Biochemist: The target is a transposase IS200-like domain-containing protein from Campylobacterota.

Target sequence: MPRRPRIEIAGYYYIINRGVDKMNIFRHPDDYEYFEELMCFYMKSYEITLHNYCLMSNHYHLLIETSTGNLSTFMRQLNMNYAIYYNKKYKRTGHLWQGRLGRIHVENRKEFISNRRNWNW

Starting nanobody binder, numbered sequentially along the chain: EVQLVESGGGLVQAGGSLRLFCAASGFTFSRKFMAWLRQAPGKRREWVALIDRLDITIYADSVKDRFTISRDNAKNTVSLQMNSLKPEDTAIYFCARVSLKEGDLWGQGTQVTVSS

Folding the sequences together gives this model.
């Protein structure tokens, strides 16, 4: 079994996740809204701070901060529940996301977070 | 003008049931995620149940299989059915509208007290 990166500690993380097969994961304005509201709920439930985000038709970017090291649980819930919504709405089965947690980059530098111009979105 | 008003709280014996109600006004209720949260003295607020606009529900592990959230879009109401109540369920319960862009809104809360 490959070793997983350590993502269960407090810190700053930026995440990219995308649909399988270059799928559009957001097809309608309502889909963007649904993801935003779902994200809002889980961030409050897991005490996650949202610093910035970007939703593109076939992928998303998040810059978040966790104080309790609960990142993988947050990401799992967010991605799973959005996939349930999407598959129900578009009458689809199977995996929506290319990876269960997406690509996660650990950043502990406070100045990187406060300088949004360092984001390549 | 935007309001959420909770009701139905009270005192109940452990093992009992209680149903909370929330009346919403001043916004497009059917398009919003609605939720219940609770806060006990000396504890952090806990989000216990969510219902989305397709009636898909999500529950905290602490209340799963005991609590049921539901909504009635015709009446602009959210309900929380609470079964098998435990003393640790004692809290002020708040109905909430969840919105990233507009911010959260919640009401004054309703007290639920579960005695042993």

All structures and verdicts on binding here come from predictions of the interface, with no experiment behind them.

The first variant changes the binder's Asp52 to Thr and Val98 to Ile. Asp52, in CDR2, hydrogen-bonds and packs with target Tyr34, while Val98, in CDR3, rests on target Cys40 and Phe41. What happens?

Structural biologist: The model finds it more likely to bind, so it becomes the parent sequence. Thr52 keeps both Tyr34 interactions. Ile98 trades Phe41 for target Trp121, which the binder's Leu37, Arg45 and Trp47 now also touch. That added nonpolar contact may help, though the two replacements share the credit.

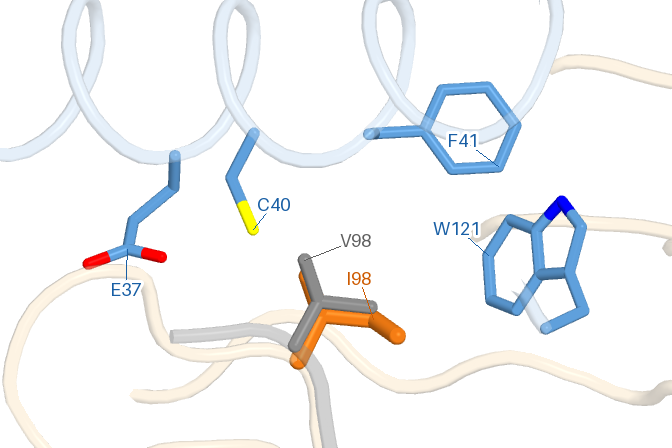
Val98 to Ile near target Cys40, Phe41 and Trp121, with the old side chain gray, the new one orange and target residues blue. Dashes in these pictures mark polar contacts in a single prediction; only those that persist from model to model count as bonds in the text.

Biochemist: What about Arg53 to Ser in CDR2? The arginine hydrogen-bonds to the backbone of target Asp30 and lies against Tyr34.

Structural biologist: Binding is predicted to be more likely, and Ser53 is carried forward. Serine only grazes Tyr34, while the binder's Leu54 picks up target Lys88. The contacts don't readily explain the gain.

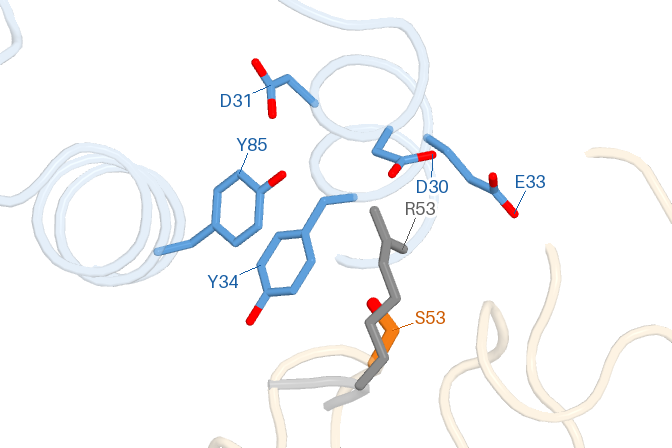
Arg53 to Ser, with target Asp30, Glu33 and Tyr34.

Biochemist: The binder's Ile98 touches target Cys40 and Trp121. How does Ile98 to Phe fare?

Structural biologist: It is about as likely to bind, by the model, and the parent sequence stands. The ring settles on target Lys44 instead. Binder residues 32 and 33 gain bonds to target Glu37 while Leu100 loses one, so the changes may cancel.

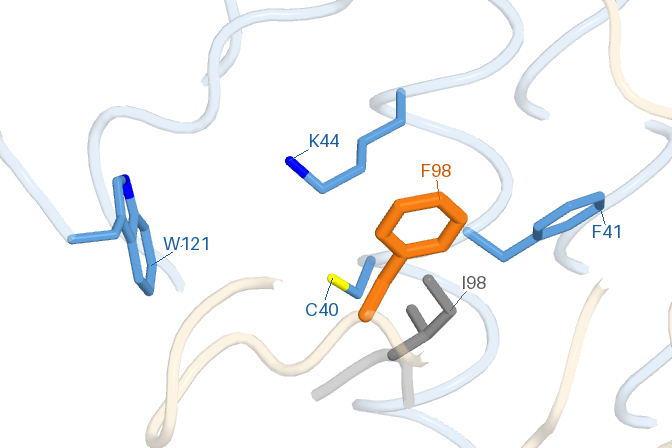
Ile98 to Phe, with target Cys40, Lys44 and Trp121.

Biochemist: Take Thr52 to Asp, Leu100 to Met and Lys101 to Arg together. Thr52 holds target Tyr34. In CDR3, Leu100 packs against target Glu36, Cys40, Tyr53 and Trp119, and Lys101 forms a salt bridge with Glu36.

Structural biologist: The model rates this variant less likely to bind. Asp52 keeps Tyr34 and Arg101 keeps the salt bridge, but Met100 loses Trp119 and a backbone hydrogen bond to target Arg117. The blame can't be assigned to one replacement.

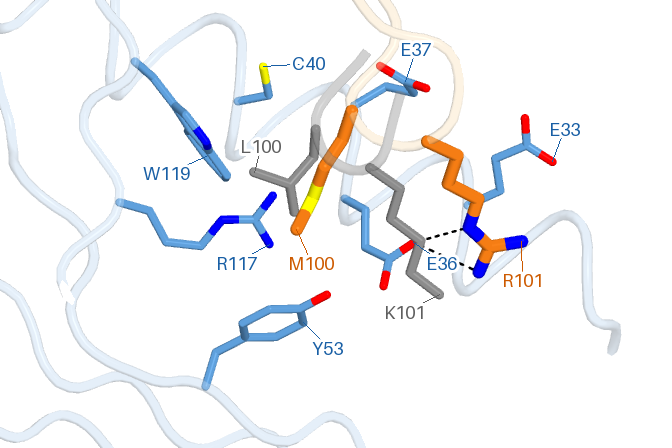
Leu100 to Met and Lys101 to Arg, with target Glu36, Cys40, Tyr53 and Trp119.

Biochemist: And Leu100 to Ile alone, at that same site among target Glu36, Cys40, Tyr53 and Trp119?

Structural biologist: Predicted binding becomes less likely. Isoleucine keeps Glu36 and Trp119 but misses Cys40 and Tyr53. It branches closer to the backbone than leucine, which probably shortens its reach into the site.

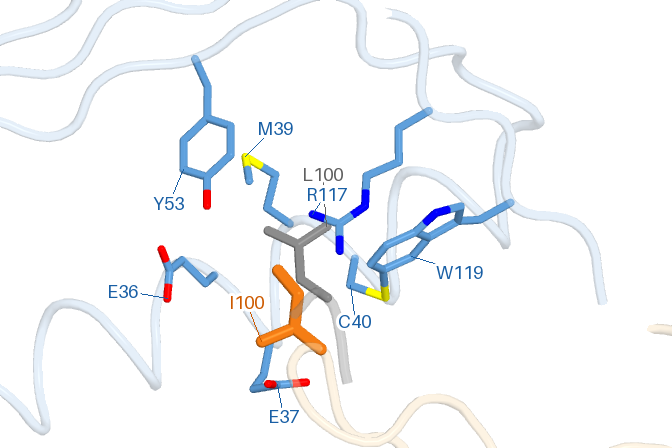
Leu100 to Ile, with target Cys40, Tyr53 and Trp119.

Biochemist: In CDR2, Leu50 sits on target Phe41, and Leu54 on target Tyr85 and Lys88. What do Leu50 to Phe and Leu54 to Gly do?

Structural biologist: Together they leave the nanobody less likely to bind, by the model. Phe50 still meets Phe41, but Gly54 gives up Tyr85 and merely brushes Tyr34 and Lys88. The missing side chain is a plausible cause, though it isn't isolated.

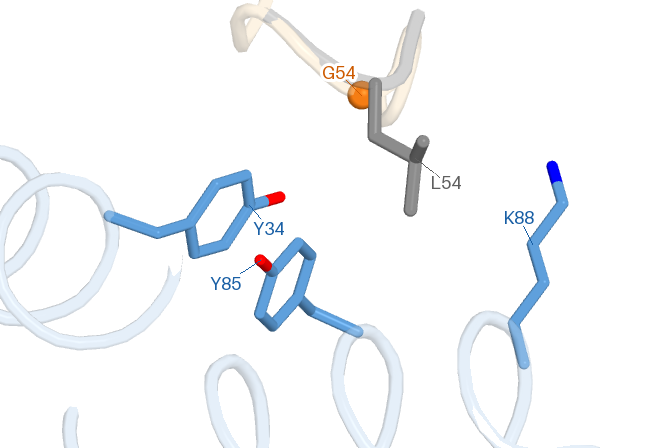
Leu54 to Gly, with target Tyr34, Tyr85 and Lys88.

Biochemist: Consider Phe33 to Ile with Asp104 to Tyr. Phe33, in CDR1, lies against target Tyr34, Glu37 and Leu38, and Asp104, in CDR3, pairs with target Lys44.

Structural biologist: That variant is far less likely to bind in the prediction. Ile33 touches the same three residues, and Tyr104 packs on target Cys40, Phe41 and Lys44. However, the salt bridge goes, as does packing from the binder's Leu37 and Ile98 on target Trp121. Either replacement could be responsible.

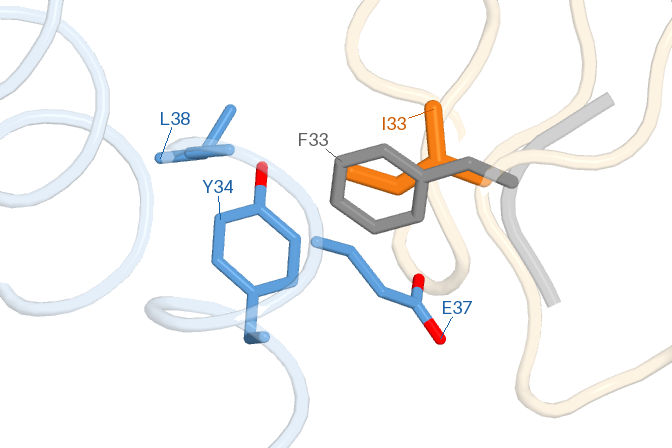
Phe33 to Ile, with target Tyr34, Glu37 and Leu38.

Biochemist: What if the only replacement is Phe33 to Val, exchanging the ring that covers target Tyr34, Glu37 and Leu38?

Structural biologist: The modelled chance of binding falls steeply. Valine reaches only Glu37, and the binder's Thr52 loses its hydrogen bond to Tyr34. The ring seems both to fill this patch and to keep neighboring contacts in register.

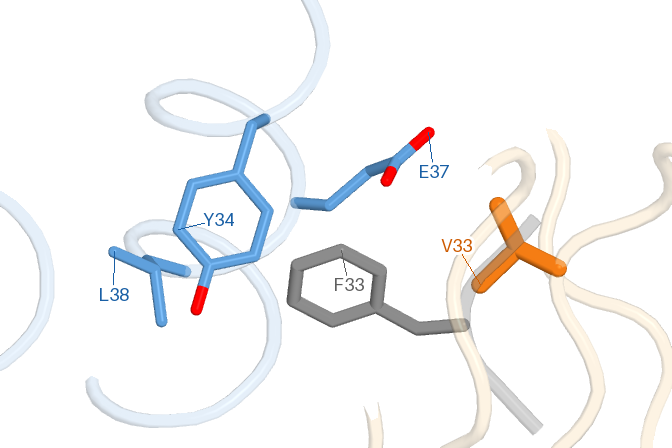
Phe33 to Val, with target Tyr34, Glu37 and Leu38.

Biochemist: The binder's Thr52 both packs and hydrogen-bonds with target Tyr34. How about Thr52 to Phe?

Structural biologist: By the model, binding is much less likely. The ring touches Tyr34 and target Leu38 but cannot supply the hydrogen bond, and the binder's Arg31 loses its salt bridge to target Glu33. The position appears to prefer something small and polar.

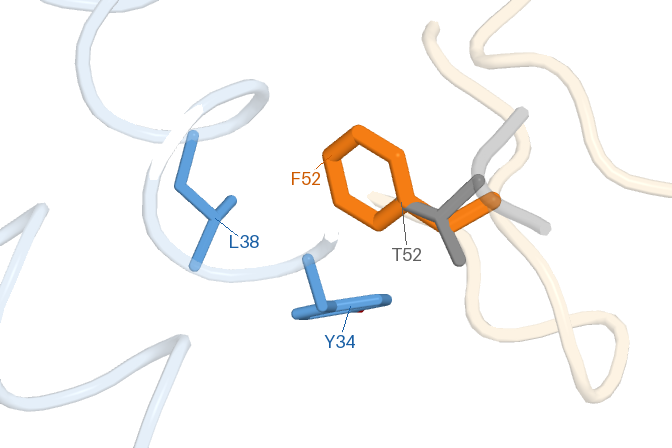
Thr52 to Phe, with target Tyr34 and Leu38.

Biochemist: And Thr52 to Asp by itself, restoring the starting residue beside target Tyr34?

Structural biologist: This too is predicted to be far less likely to bind. The hydrogen bond survives, so it cannot be enough. Packing on Tyr34 disappears here, although Asp52 retains it in other variants. Perhaps a negative charge is unwelcome near this acidic stretch of the target.

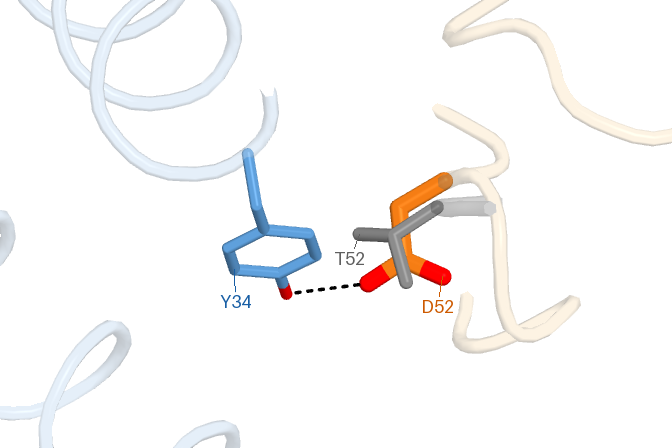
Thr52 to Asp, with target Tyr34.

Biochemist: Lys32 in CDR1 makes a salt bridge with target Glu33. What comes of Lys32 to His?

Structural biologist: The model sees about the same likelihood of binding, so Lys32 stays. Histidine makes no lasting target contact, which suggests that this bridge contributes little.

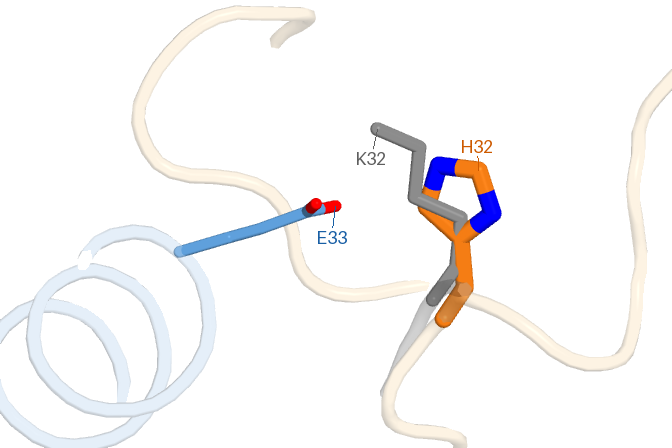
Lys32 to His, with target Glu33.

Biochemist: Another variant combines Arg31 to Gly, Thr52 to Asn and Ile98 to Val. Arg31, in CDR1, bridges to target Asp30 and Glu33, Thr52 holds target Tyr34, and Ile98 touches target Cys40 and Trp121.

Structural biologist: It comes out far less likely to bind, and the model cannot place it on the target with confidence. Three contact points change at once, and there is no reliable structure to show which matters.

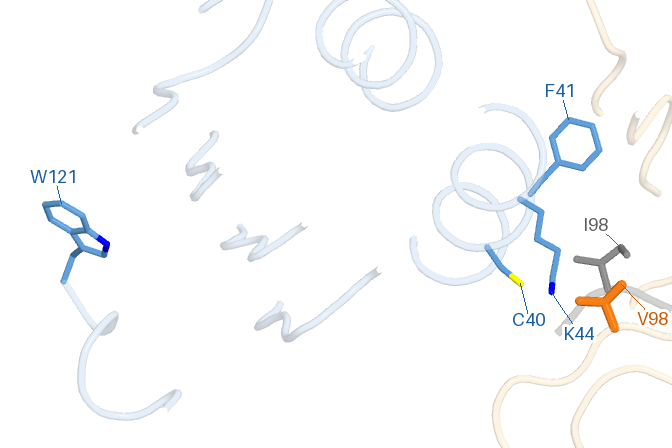
Ile98 to Val, with target Cys40, Phe41 and Trp121.

Biochemist: What about Ile98 to Tyr alone, again starting from contacts with target Cys40 and Trp121?

Structural biologist: The prediction makes binding less likely. Tyrosine lies on target Cys40, Phe41 and Lys44 but leaves Trp121, and the binder's Leu100 loses target Trp119 and a bond to Glu37. Phe98 has similar losses without the penalty, so the hydroxyl may be the difficulty.

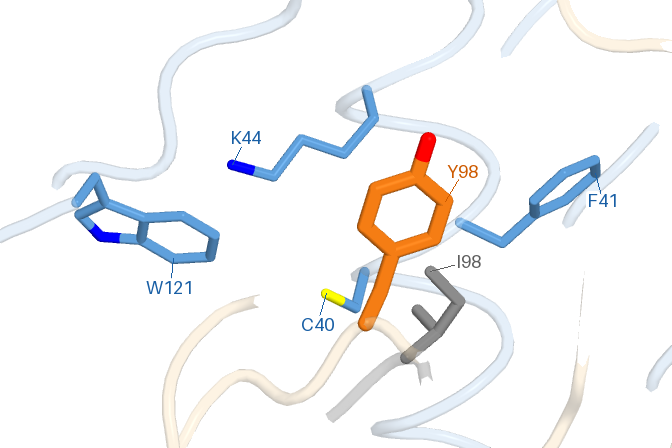
Ile98 to Tyr, with target Cys40, Phe41, Lys44 and Trp121.

Biochemist: Suppose Phe29 to Ile and Met34 to Ile accompany Thr52 to Asp. The two CDR1 residues have no steady contact with the target, while Thr52 engages its Tyr34.

Structural biologist: Modelled binding is much less likely. Neither isoleucine gains a stable contact, Asp52 keeps Tyr34, and the binder's Arg31 loses both salt bridges. Asp52 alone causes a large drop, so it could account for this one.

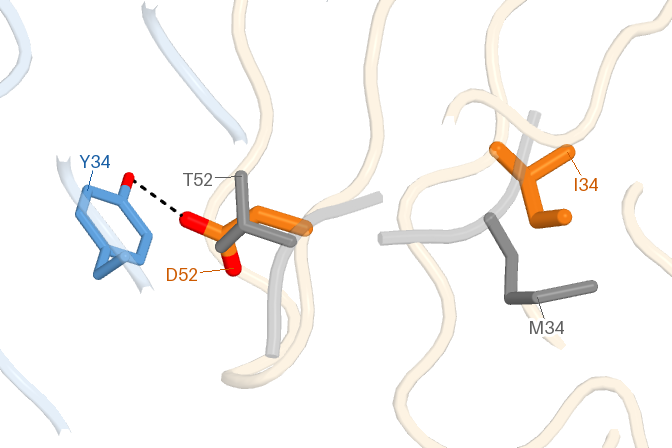
Thr52 to Asp and Met34 to Ile, with target Tyr34.

Biochemist: How does Phe33 to Thr do, in place of the ring on target Tyr34, Glu37 and Leu38?

Structural biologist: It is far less likely to bind, by the model. Threonine hydrogen-bonds to Glu37, but the packing goes, the nanobody shifts, and its Thr52 loses the bond to Tyr34. A polar contact apparently cannot stand in for the ring's broad surface.

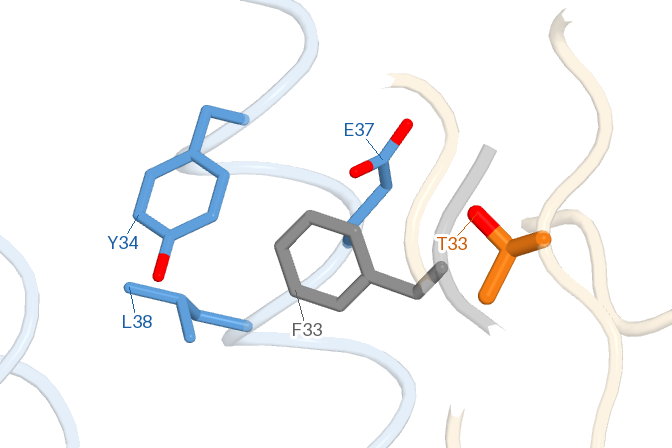
Phe33 to Thr, with target Tyr34, Glu37 and Leu38.

Biochemist: And Leu100 to Phe? The leucine packs on target Glu36, Cys40, Tyr53 and Trp119, and its backbone bonds to target Glu37 and Arg117.

Structural biologist: The model judges it more likely to bind, making this the parent sequence. Phenylalanine keeps all those contacts and adds packing on target Met39 and Arg117. Fuller filling of the site probably outweighs the lost salt bridge between the binder's Lys101 and Glu36.

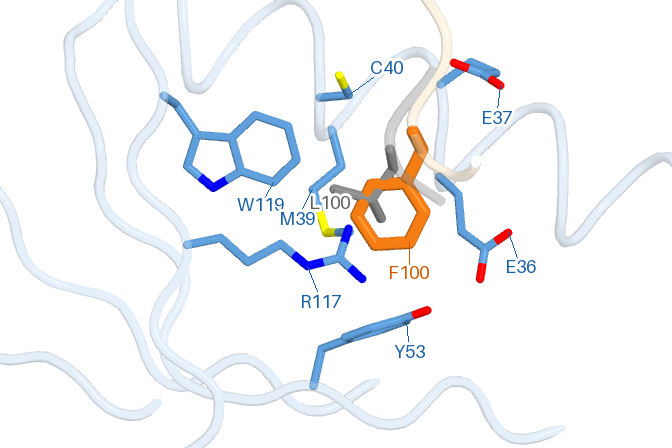
Leu100 to Phe, with target Met39, Cys40, Tyr53, Arg117 and Trp119.

Biochemist: Take Phe33 to Tyr with Ile58 to Val. Phe33 covers target Tyr34, Glu37 and Leu38, and Ile58, in CDR2, touches target Asn81.

Structural biologist: Binding becomes far less likely in the model, which finds no dependable arrangement for the complex. The added hydroxyl may not fit at position 33, but Val58 cannot be ruled out.

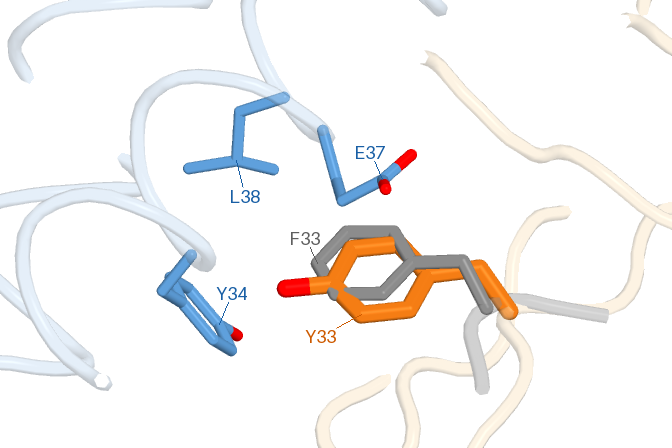
Phe33 to Tyr, with target Tyr34, Glu37 and Leu38.

Biochemist: What of Leu54 to Tyr, Thr57 to Pro and Ile98 to Arg? Leu54 rests on target Tyr85 and Lys88, Thr57 in CDR2 has no steady partner, and Ile98 now touches just target Trp121.

Structural biologist: This variant is predicted to be more likely to bind, and all three enter the parent sequence. Tyr54 spans target Tyr34, Tyr85, Lys88 and Lys89, while Pro57 makes no steady contact. Arg98 packs on target Lys44 despite their like charges. The binder's Trp47 gains target Tyr42 and Tyr46, though Phe100 lets go of Met39 and Arg117. Tyr54's wider coverage is a plausible contributor, but no replacement is isolated.

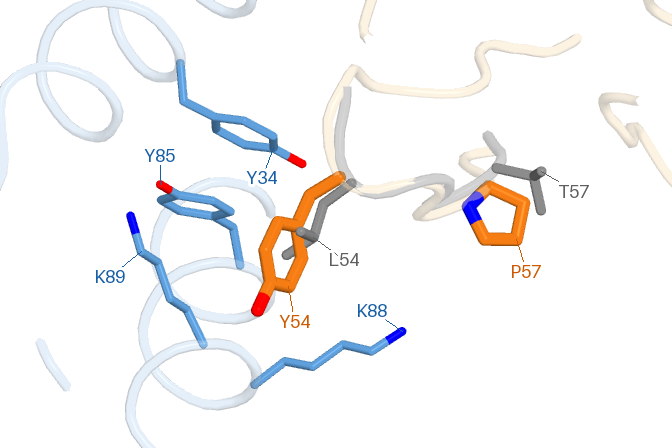
Leu54 to Tyr and Thr57 to Pro, with target Tyr34, Tyr85, Lys88 and Lys89.

Biochemist: And Thr52 to Asn with Ile58 to Trp, where the old residues meet target Tyr34 and Asn81, respectively?

Structural biologist: The model makes that pair much less likely to bind. Asn52 keeps Tyr34, and Trp58 hydrogen-bonds to target Tyr42 and Gln77 while packing on Met80, Asn81 and Ile84. Yet the binder's Tyr54, Ile56 and Phe100 lose target Lys89, Tyr85 and Tyr53, respectively. The bulky ring may displace established contacts, or Asn52 may be at fault.

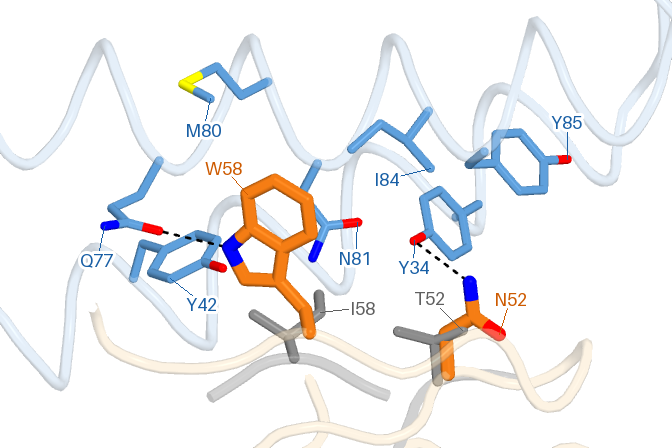
Ile58 to Trp and Thr52 to Asn, with target Tyr34, Tyr42, Gln77 and Asn81.

Biochemist: Which design is best overall?

Structural biologist: The one carrying Thr52, Ser53, Tyr54, Pro57, Arg98 and Phe100. Its predicted interface is confident, and by the model it is far more likely to bind than the starting nanobody.

Its sequence is: EVQLVESGGGLVQAGGSLRLFCAASGFTFSRKFMAWLRQAPGKRREWVALITSYDIPIYADSVKDRFTISRDNAKNTVSLQMNSLKPEDTAIYFCARRSFKEGDLWGQGTQVTVSS

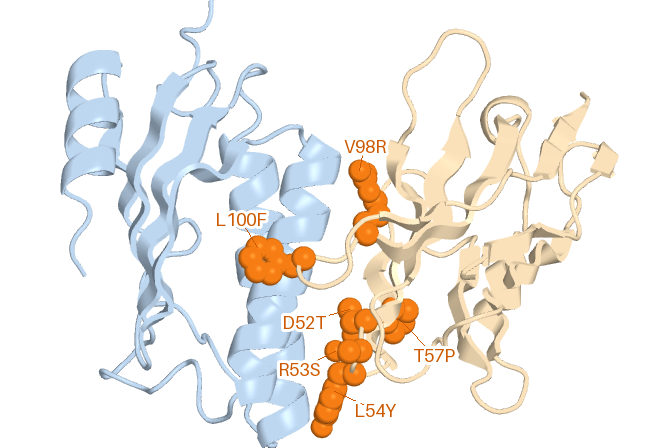
The final complex, with the target pale blue, the binder pale orange and side chains that differ from the start as orange spheres.

Biochemist: So what does this target want from a binder?

Structural biologist: The predictions favor aromatic and nonpolar side chains over its helical face. Binder position 33 wants phenylalanine against target Tyr34, Glu37 and Leu38. Position 52 wants threonine, small and uncharged, hydrogen-bonded to Tyr34. At position 100, phenylalanine does best among target Glu36, Cys40 and Tyr53.

Around these, the favored design has Trp47 and Leu50 on target Phe41, and Tyr54 and Ile56 on target Tyr85 and Lys88, though none is tested alone. The same caution applies to the salt bridges from its Arg44, Lys101 and Asp104 to target Glu47, Glu33 and Lys44. Serine is preferred to arginine at binder position 53, while 32 and 98 allow some variety.

The predictions argue against small residues at binder position 33, aspartate or phenylalanine at 52, tyrosine at 98 and isoleucine at 100. They also give no reason to prize a new contact that comes at the expense of established packing.